Mutating a minibinder against a DUF1952 protein

The target, from a DUF1952 domain-containing protein of Anaerolineae: MMSKTHREILLTGLPRWLVEDYLASLGATLQHGEWVHPKGWRAQVEPAPDYQIGSLRVGQVRLRLHGSPQAVQAAWKALEPKLLRAGG

The starting 72-residue minibinder: SSLHERIVDLLIPFWARHFGEGSFEGYFRFDDERELRTVIRALKRAERRYRGDPFKVRVIRSIIRSLEAQLQ

Co-folded model of the target and the binder:
């Protein structure tokens, strides 16, 4: 029986197209609305409600990763430098 | 510091992260034109504060251009 895990992160200030570019750069491909990677992880990129301060609205994206614990950890390690530098 | 200075301090690092990656037009929006104009003025003050840092000046100028386009 294969174990599965799930990881979710809310990304502020990253447009959806850029998050998807990061996924593609790792070798994932879009299949039926879900990003699929040869190492066995999958990702979903969905819009999220805007972050707001005063009248400023900043777009947000929810990134969900699924797969075996090893595959999800590998995906996160590859994405983390690109994603966390963005959040300031 | 004021709300508008806090907004400027938020915008600069968000924009700097993706400087050169493409357009962020519309991703940072203001619902209040008076506040938008106030933030643009605050960015112009920040540009003068950072005139010794060419990268940060380029980032700030890019923000100003994008926000001024929202007034069109």
């Amino acid at each position: 029986m294969m174990s599965k895990t799930h990881r979710e992160i809310l990304l502020t200030g990253l447009p959806r197209w850029l998050v998807e570019d990061y996924l593609a750069s790792l070798g994932a491909t879009l299949q039926h609305g879900e990003w699929v990677h040869p190492k066995g992880w999958r990702a979903q990129v969905e819009p999220a409600p805007d972050y707001q301060i005063g009248s400023l609205r900043v777009g947000q994206v929810r990134l969900r990763l699924h797969g075996s614990p090893q595959a999800v950890q590998a995906a996160w390690k590859a994405l983390e430098p690109k994603l966390l530098r963005a959040g300031g | 510091s004021s709300l508008h200075e806090r907004i400027v301090d938020l915008l600069i690092p968000f924009w700097a992260r993706h400087f050169g990656e493409g357009s962020f037009e519309g991703y940072f929006r203001f619902d209040d034109e008076r506040e938008l104009r106030t933030v643009i003025r605050a960015l112009k003050r920040a540009e003068r504060r950072y005139r010794g840092d060419p990268f940060k000046v380029r980032v700030i100028r890019s923000i100003i251009r994008s926000l001024e386009a929202q007034l069109q």

The site centres on target residues 55–59, whose backbone pairs with the binder's short strand and its flanking loops. The binder's first helix lies across target I53, T12 and L14, and the loop after it covers target P15. All structures and outcomes here are computed, so however reasonable they look, none has been measured. Each design mutates the best binder so far, called the reference.

1. R29E reverses the charge of a strand arginine that forms a salt bridge with target D50 and pairs its backbone with the like-charged target R57. Predicted affinity decreases. No reliable pose emerges, but losing the D50 bridge may cost more, in this setting, than relieving the repulsion gains.

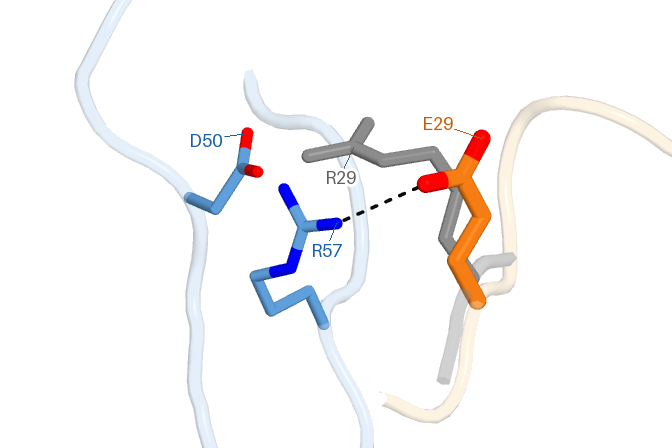
R29E beside target D50 and R57, with the old side chain gray, the new one orange and target residues blue. Dashes in these pictures mark polar contacts in a single prediction; some don't hold up in repeat predictions, and the text doesn't count them.

2. L3Y replaces a first-helix leucine that rests against target I53. The design is predicted to bind worse and cannot be placed with confidence. A bulky ring with a polar tip may suit this small aliphatic contact poorly.

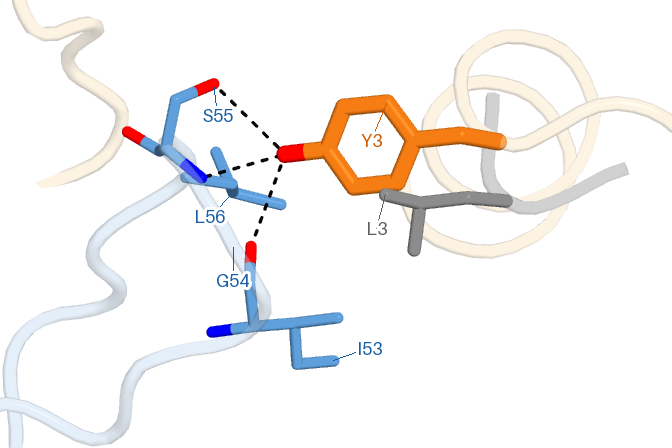
L3Y with target residues I53 to L56.

3. E35M alters a second-helix glutamate that hydrogen-bonds to both the backbone and side chain of target S55. The mutation is predicted to be deleterious. The pose is uncertain, though methionine's inability to replace the carboxylate's hydrogen bonds is a likely cause.

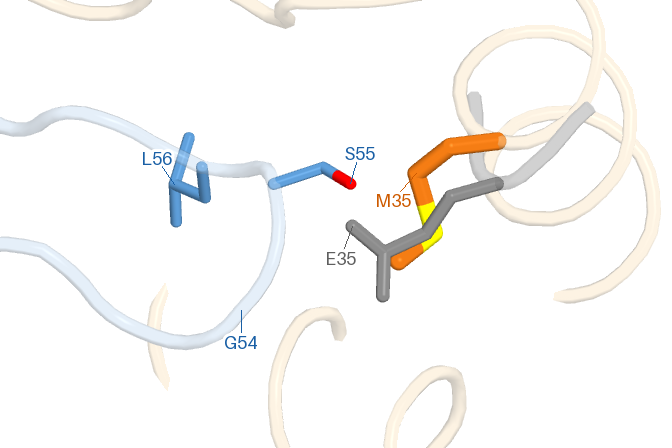
E35M near target G54, S55 and L56.

4. L11M changes a first-helix leucine that only grazes target L56. It is inferior by the score, with no dependable pose. So light a contact does little to explain the result.

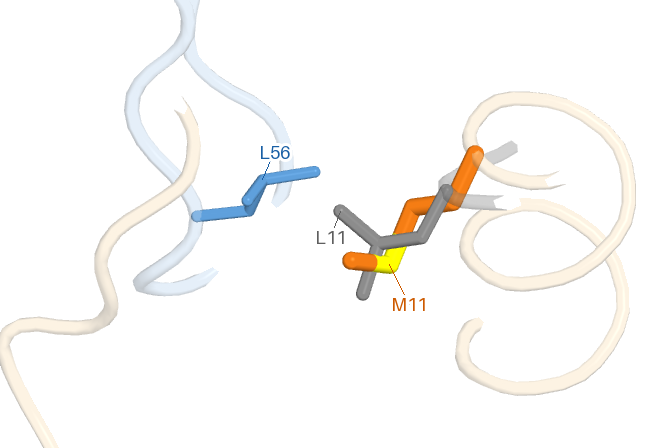
L11M next to target L56.

5. I7L/R17E/E21D spans the first helix and following loop. Binder I7 touches target I53, R17 lies against target L14, R85 and A86, and E21 brushes target W17 and L18. The design is expected to be a weaker binder, and its placement is unresolved. The charge reversal is the most drastic change, but its effect cannot be separated from the others.

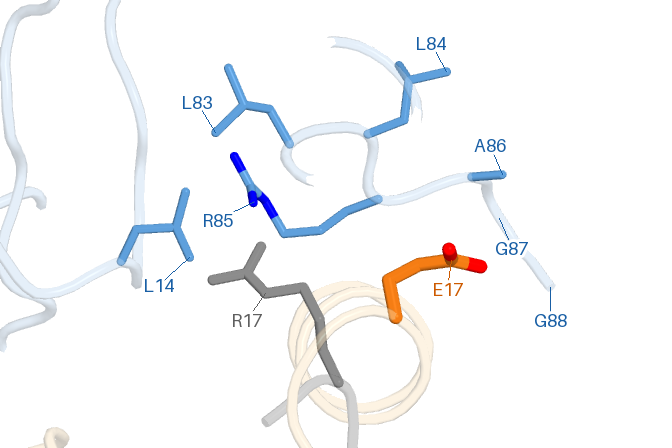
R17E with target L14 and residues L83 to G88.

6. F14N/E21A/F30Y changes the helix phenylalanine on target T12, the same peripheral glutamate, and the strand phenylalanine on target L56. Predicted affinity falls, and no convincing complex forms. Adding polarity at two nonpolar contacts could be responsible.

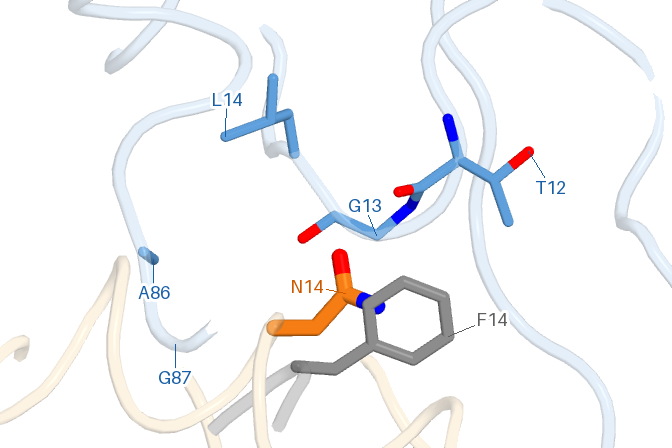
F14N among target T12, G13, L14, A86 and G87.

7. F28Y adds a hydroxyl to the strand ring that sits on target V58. The mutation is predicted to be beneficial, and this design becomes the reference. Y28 keeps that contact and hydrogen-bonds to the backbone of target G13. The first helix also adjusts: binder L10 meets target I53, L11 settles on target L56, and R17 bonds to the backbone of target T12, while R17 leaves target R85 and H18 leaves target L14. The gain may owe as much to this reseating as to the hydroxyl's own bond.

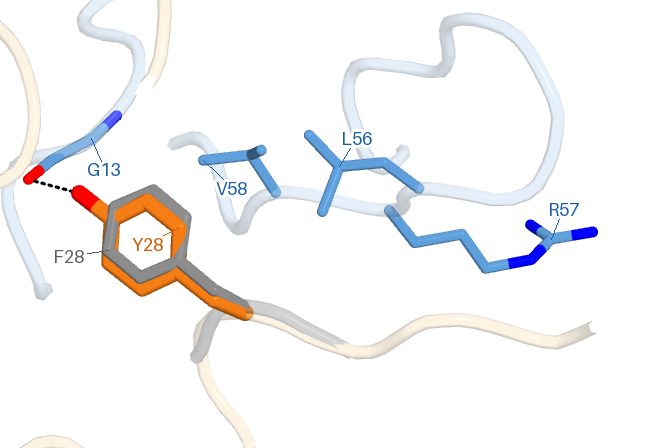
F28Y with target G13, L56, R57 and V58.

8. P13F/F14A/F30L replaces a proline at the fringe of target G87 and G88, the ring against target T12 and V58, and the ring on target L56. This combination is predicted to bind worse than the new reference. With no trustworthy pose, lost packing from the two smaller side chains is only a plausible explanation.

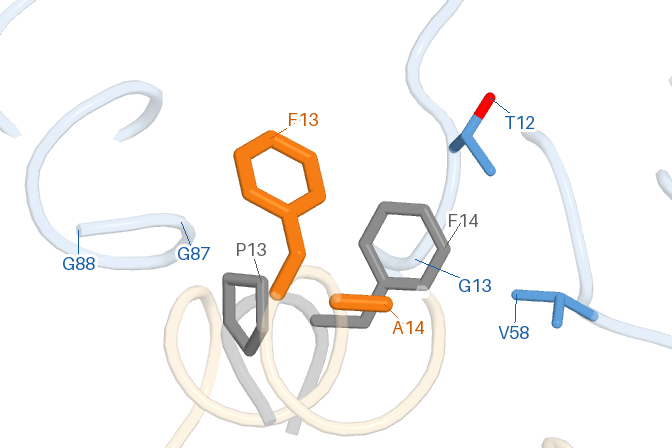
F14A and P13F near target T12, G13, V58, G87 and G88.

9. F24I puts a branched aliphatic residue in place of a loop ring touching target P15 and W17. Predicted affinity increases, so I24 joins Y28 in the reference. Isoleucine keeps only the P15 contact, and hydrogen bonds from binder Y27 to target G59 and Y28 to target G13 are lost, though Y27 retains its backbone pairing. The contacts do not explain the gain; perhaps the smaller residue lets the loop sit more comfortably.

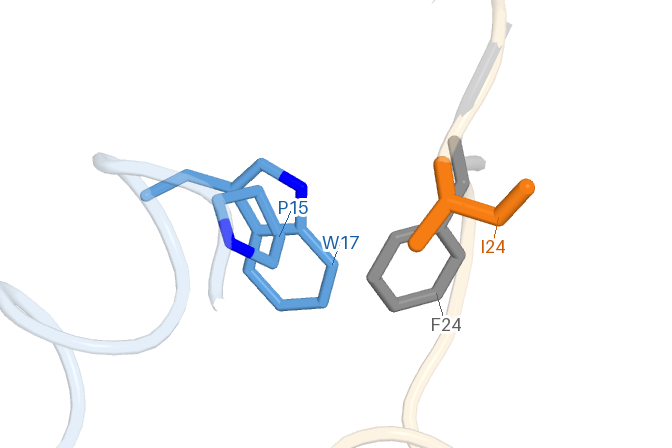
F24I beside target P15 and W17.

10. L11F/F19S/S23Y changes the leucine on target L56, a loop phenylalanine that just reaches target G87, and a serine whose backbone hydrogen-bonds to target W17. The design is far inferior by the score and has no well-defined pose. The new rings may crowd the interface, or removing F19 may loosen the binder's own fold.

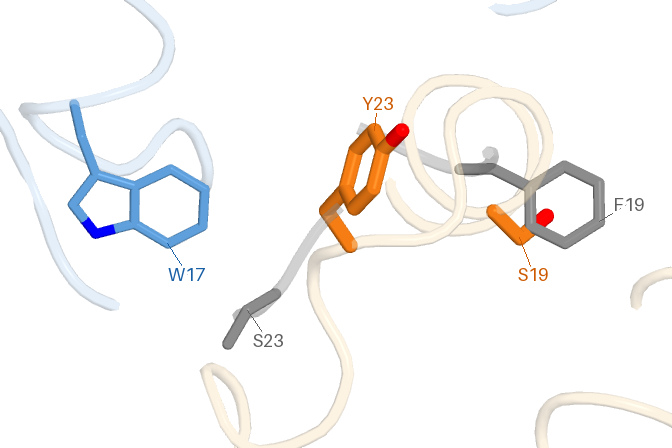
S23Y and F19S, shown with target W17.

11. L11T/Y28I/F55L shrinks three side chains: L11 on target L56, Y28 on target V58, and third-helix F55 on target G87 and G88. Predicted affinity drops sharply. The new contacts cannot be assigned reliably, but thinning the packing in three places may be too much.

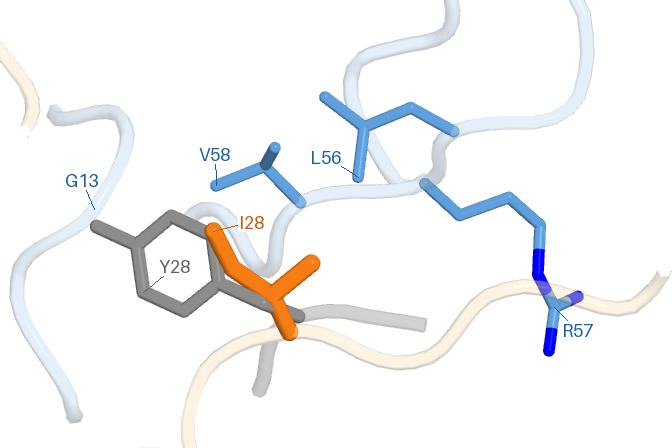
Y28I, laid onto the earlier design's pose, with target G13 and L56 to V58.

12. S23A removes the hydroxyl from the loop serine whose backbone bonds to target W17. The design is expected to be a much weaker binder. Alanine barely reaches W17 and the bond is gone. Binder F14 also loses a contact with target Y51, although Y28 regains its bond to target G13. Because the lost bond belongs to the backbone, the side chain probably matters by shaping the loop.

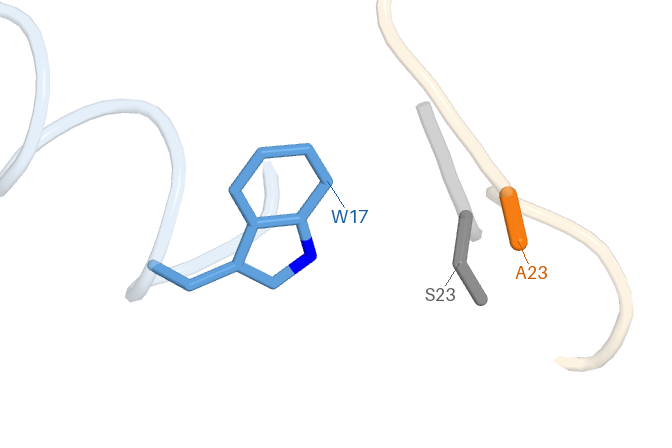
S23A next to target W17.

13. F30Q exchanges the strand ring on target L56 for a polar amide. This is predicted to be strongly deleterious, and the binder finds no clear placement. As a lone mutation, it is the best evidence that target L56 needs a hydrophobic partner here.

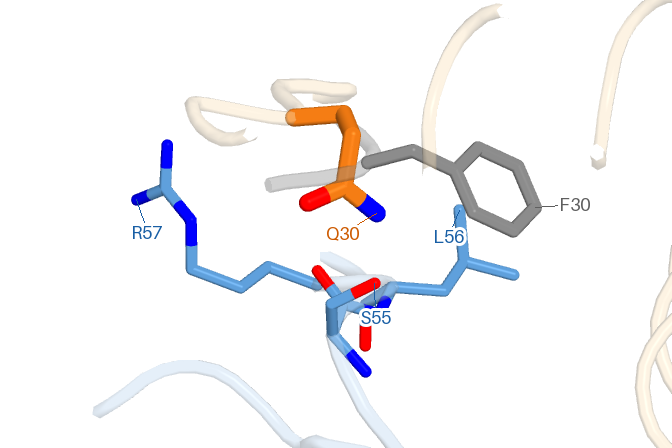
F30Q with target S55, L56 and R57.

14. Y27V/Y28F/F55Y mutates three aromatics. Binder Y27 covers target G13, L14, P15 and G59 and bonds to the backbone of target L14 and Q60; Y28 sits on target V58, and F55 on target G87 and G88. The design is predicted to bind far worse. V27 still touches target G13 and P15 and pairs with G59, but loses the bonds to L14 and Q60. F28 contacts target L56 and V58, Y55 makes no lasting contact, and S23 releases target W17. Losing Y27's reach is a likely contributor, though it is not tested alone.

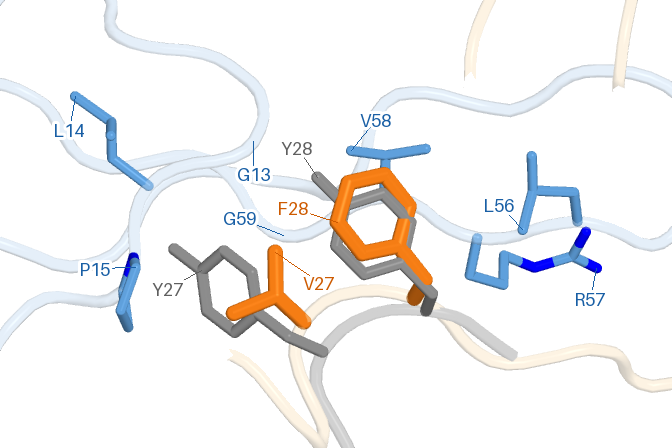
Y27V and Y28F with target G13 to P15 and L56 to G59.

15. F14L/S23P/R29E changes the helix ring on target T12 and Y51, the serine bonded to target W17, and the arginine beside target R57. Predicted affinity increases greatly, and all three mutations enter the reference. Binder L14 keeps target T12, P23 retains the backbone bond and also packs against target W17, and E29 adds a salt bridge to its pairing with target R57. Binder Y28 re-engages target G13, while L10 leaves target I53 and R17 leaves target T12 and L14. Proline may hold the loop in a shape alanine cannot. R29E alone is unfavorable in design 1, but here the outgoing arginine has no bridge to target D50 to lose, which may change the balance. No single mutation can be given the credit.

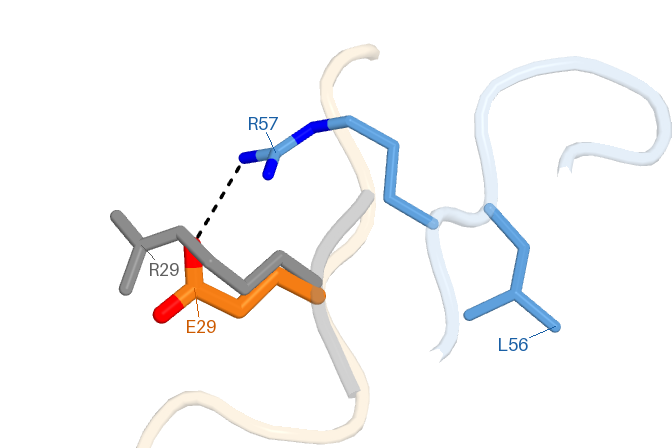
R29E alongside target L56 and R57.

16. L10E introduces a charge at a first-helix leucine now resting on target Y51. The design is inferior by the score. Glutamate keeps the contact and adds a hydrogen bond to Y51, which probably fails to repay the cost of partly burying a carboxylate.

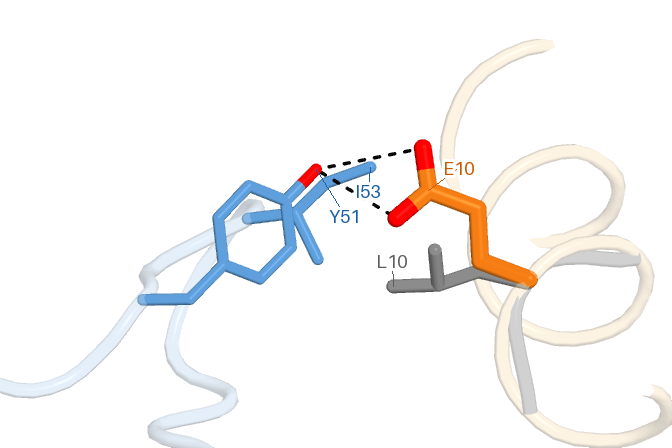
L10E near target Y51 and I53.

The best binder overall is design 15, which carries F14L/S23P/F24I/F28Y/R29E and is predicted to bind far better than the start, with a confidently modelled interface: SSLHERIVDLLIPLWARHFGEGPIEGYYEFDDERELRTVIRALKRAERRYRGDPFKVRVIRSIIRSLEAQLQ

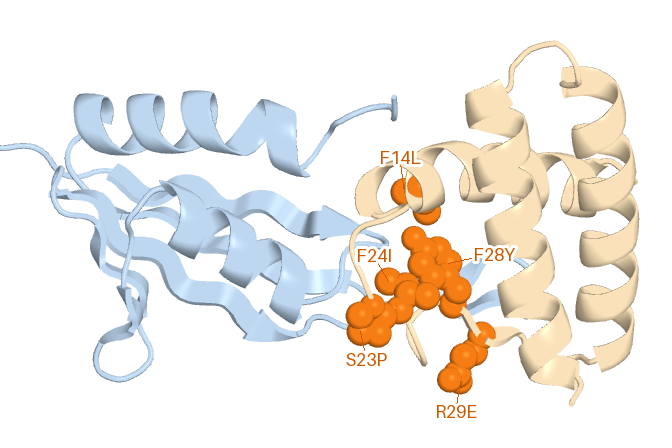
The whole final complex, with the target pale blue, the binder pale orange and side chains that differ from the start as orange spheres.

The predictions favor a binder that pairs its backbone with target G59, R57 and S55 through positions 27, 29 and 31. Around that pairing they favor aromatics: Y27 reaching the backbone of target L14, Y28 over target V58 and G13, and F30 on target L56. Acidic residues supply the polar contacts, with E35 bonding to target S55 and D31 bridging to target R57. E29 joins that bridge, but is favored only in the company of the other mutations.

In the loop, the predictions favor a compact hydrophobe at 24 against target P15, and a residue at 23, proline or serine, that preserves the backbone bond to target W17. Along the first helix, the best design presents aliphatic side chains at 3, 7, 10, 11 and 14 to target I53, Y51, L56 and T12. The changes to avoid are polar residues at 10 or 30, tyrosine at 3, methionine at 11 or 35, alanine at 23 and probably a small residue at 27. An added hydrogen bond does not by itself mean better predicted binding.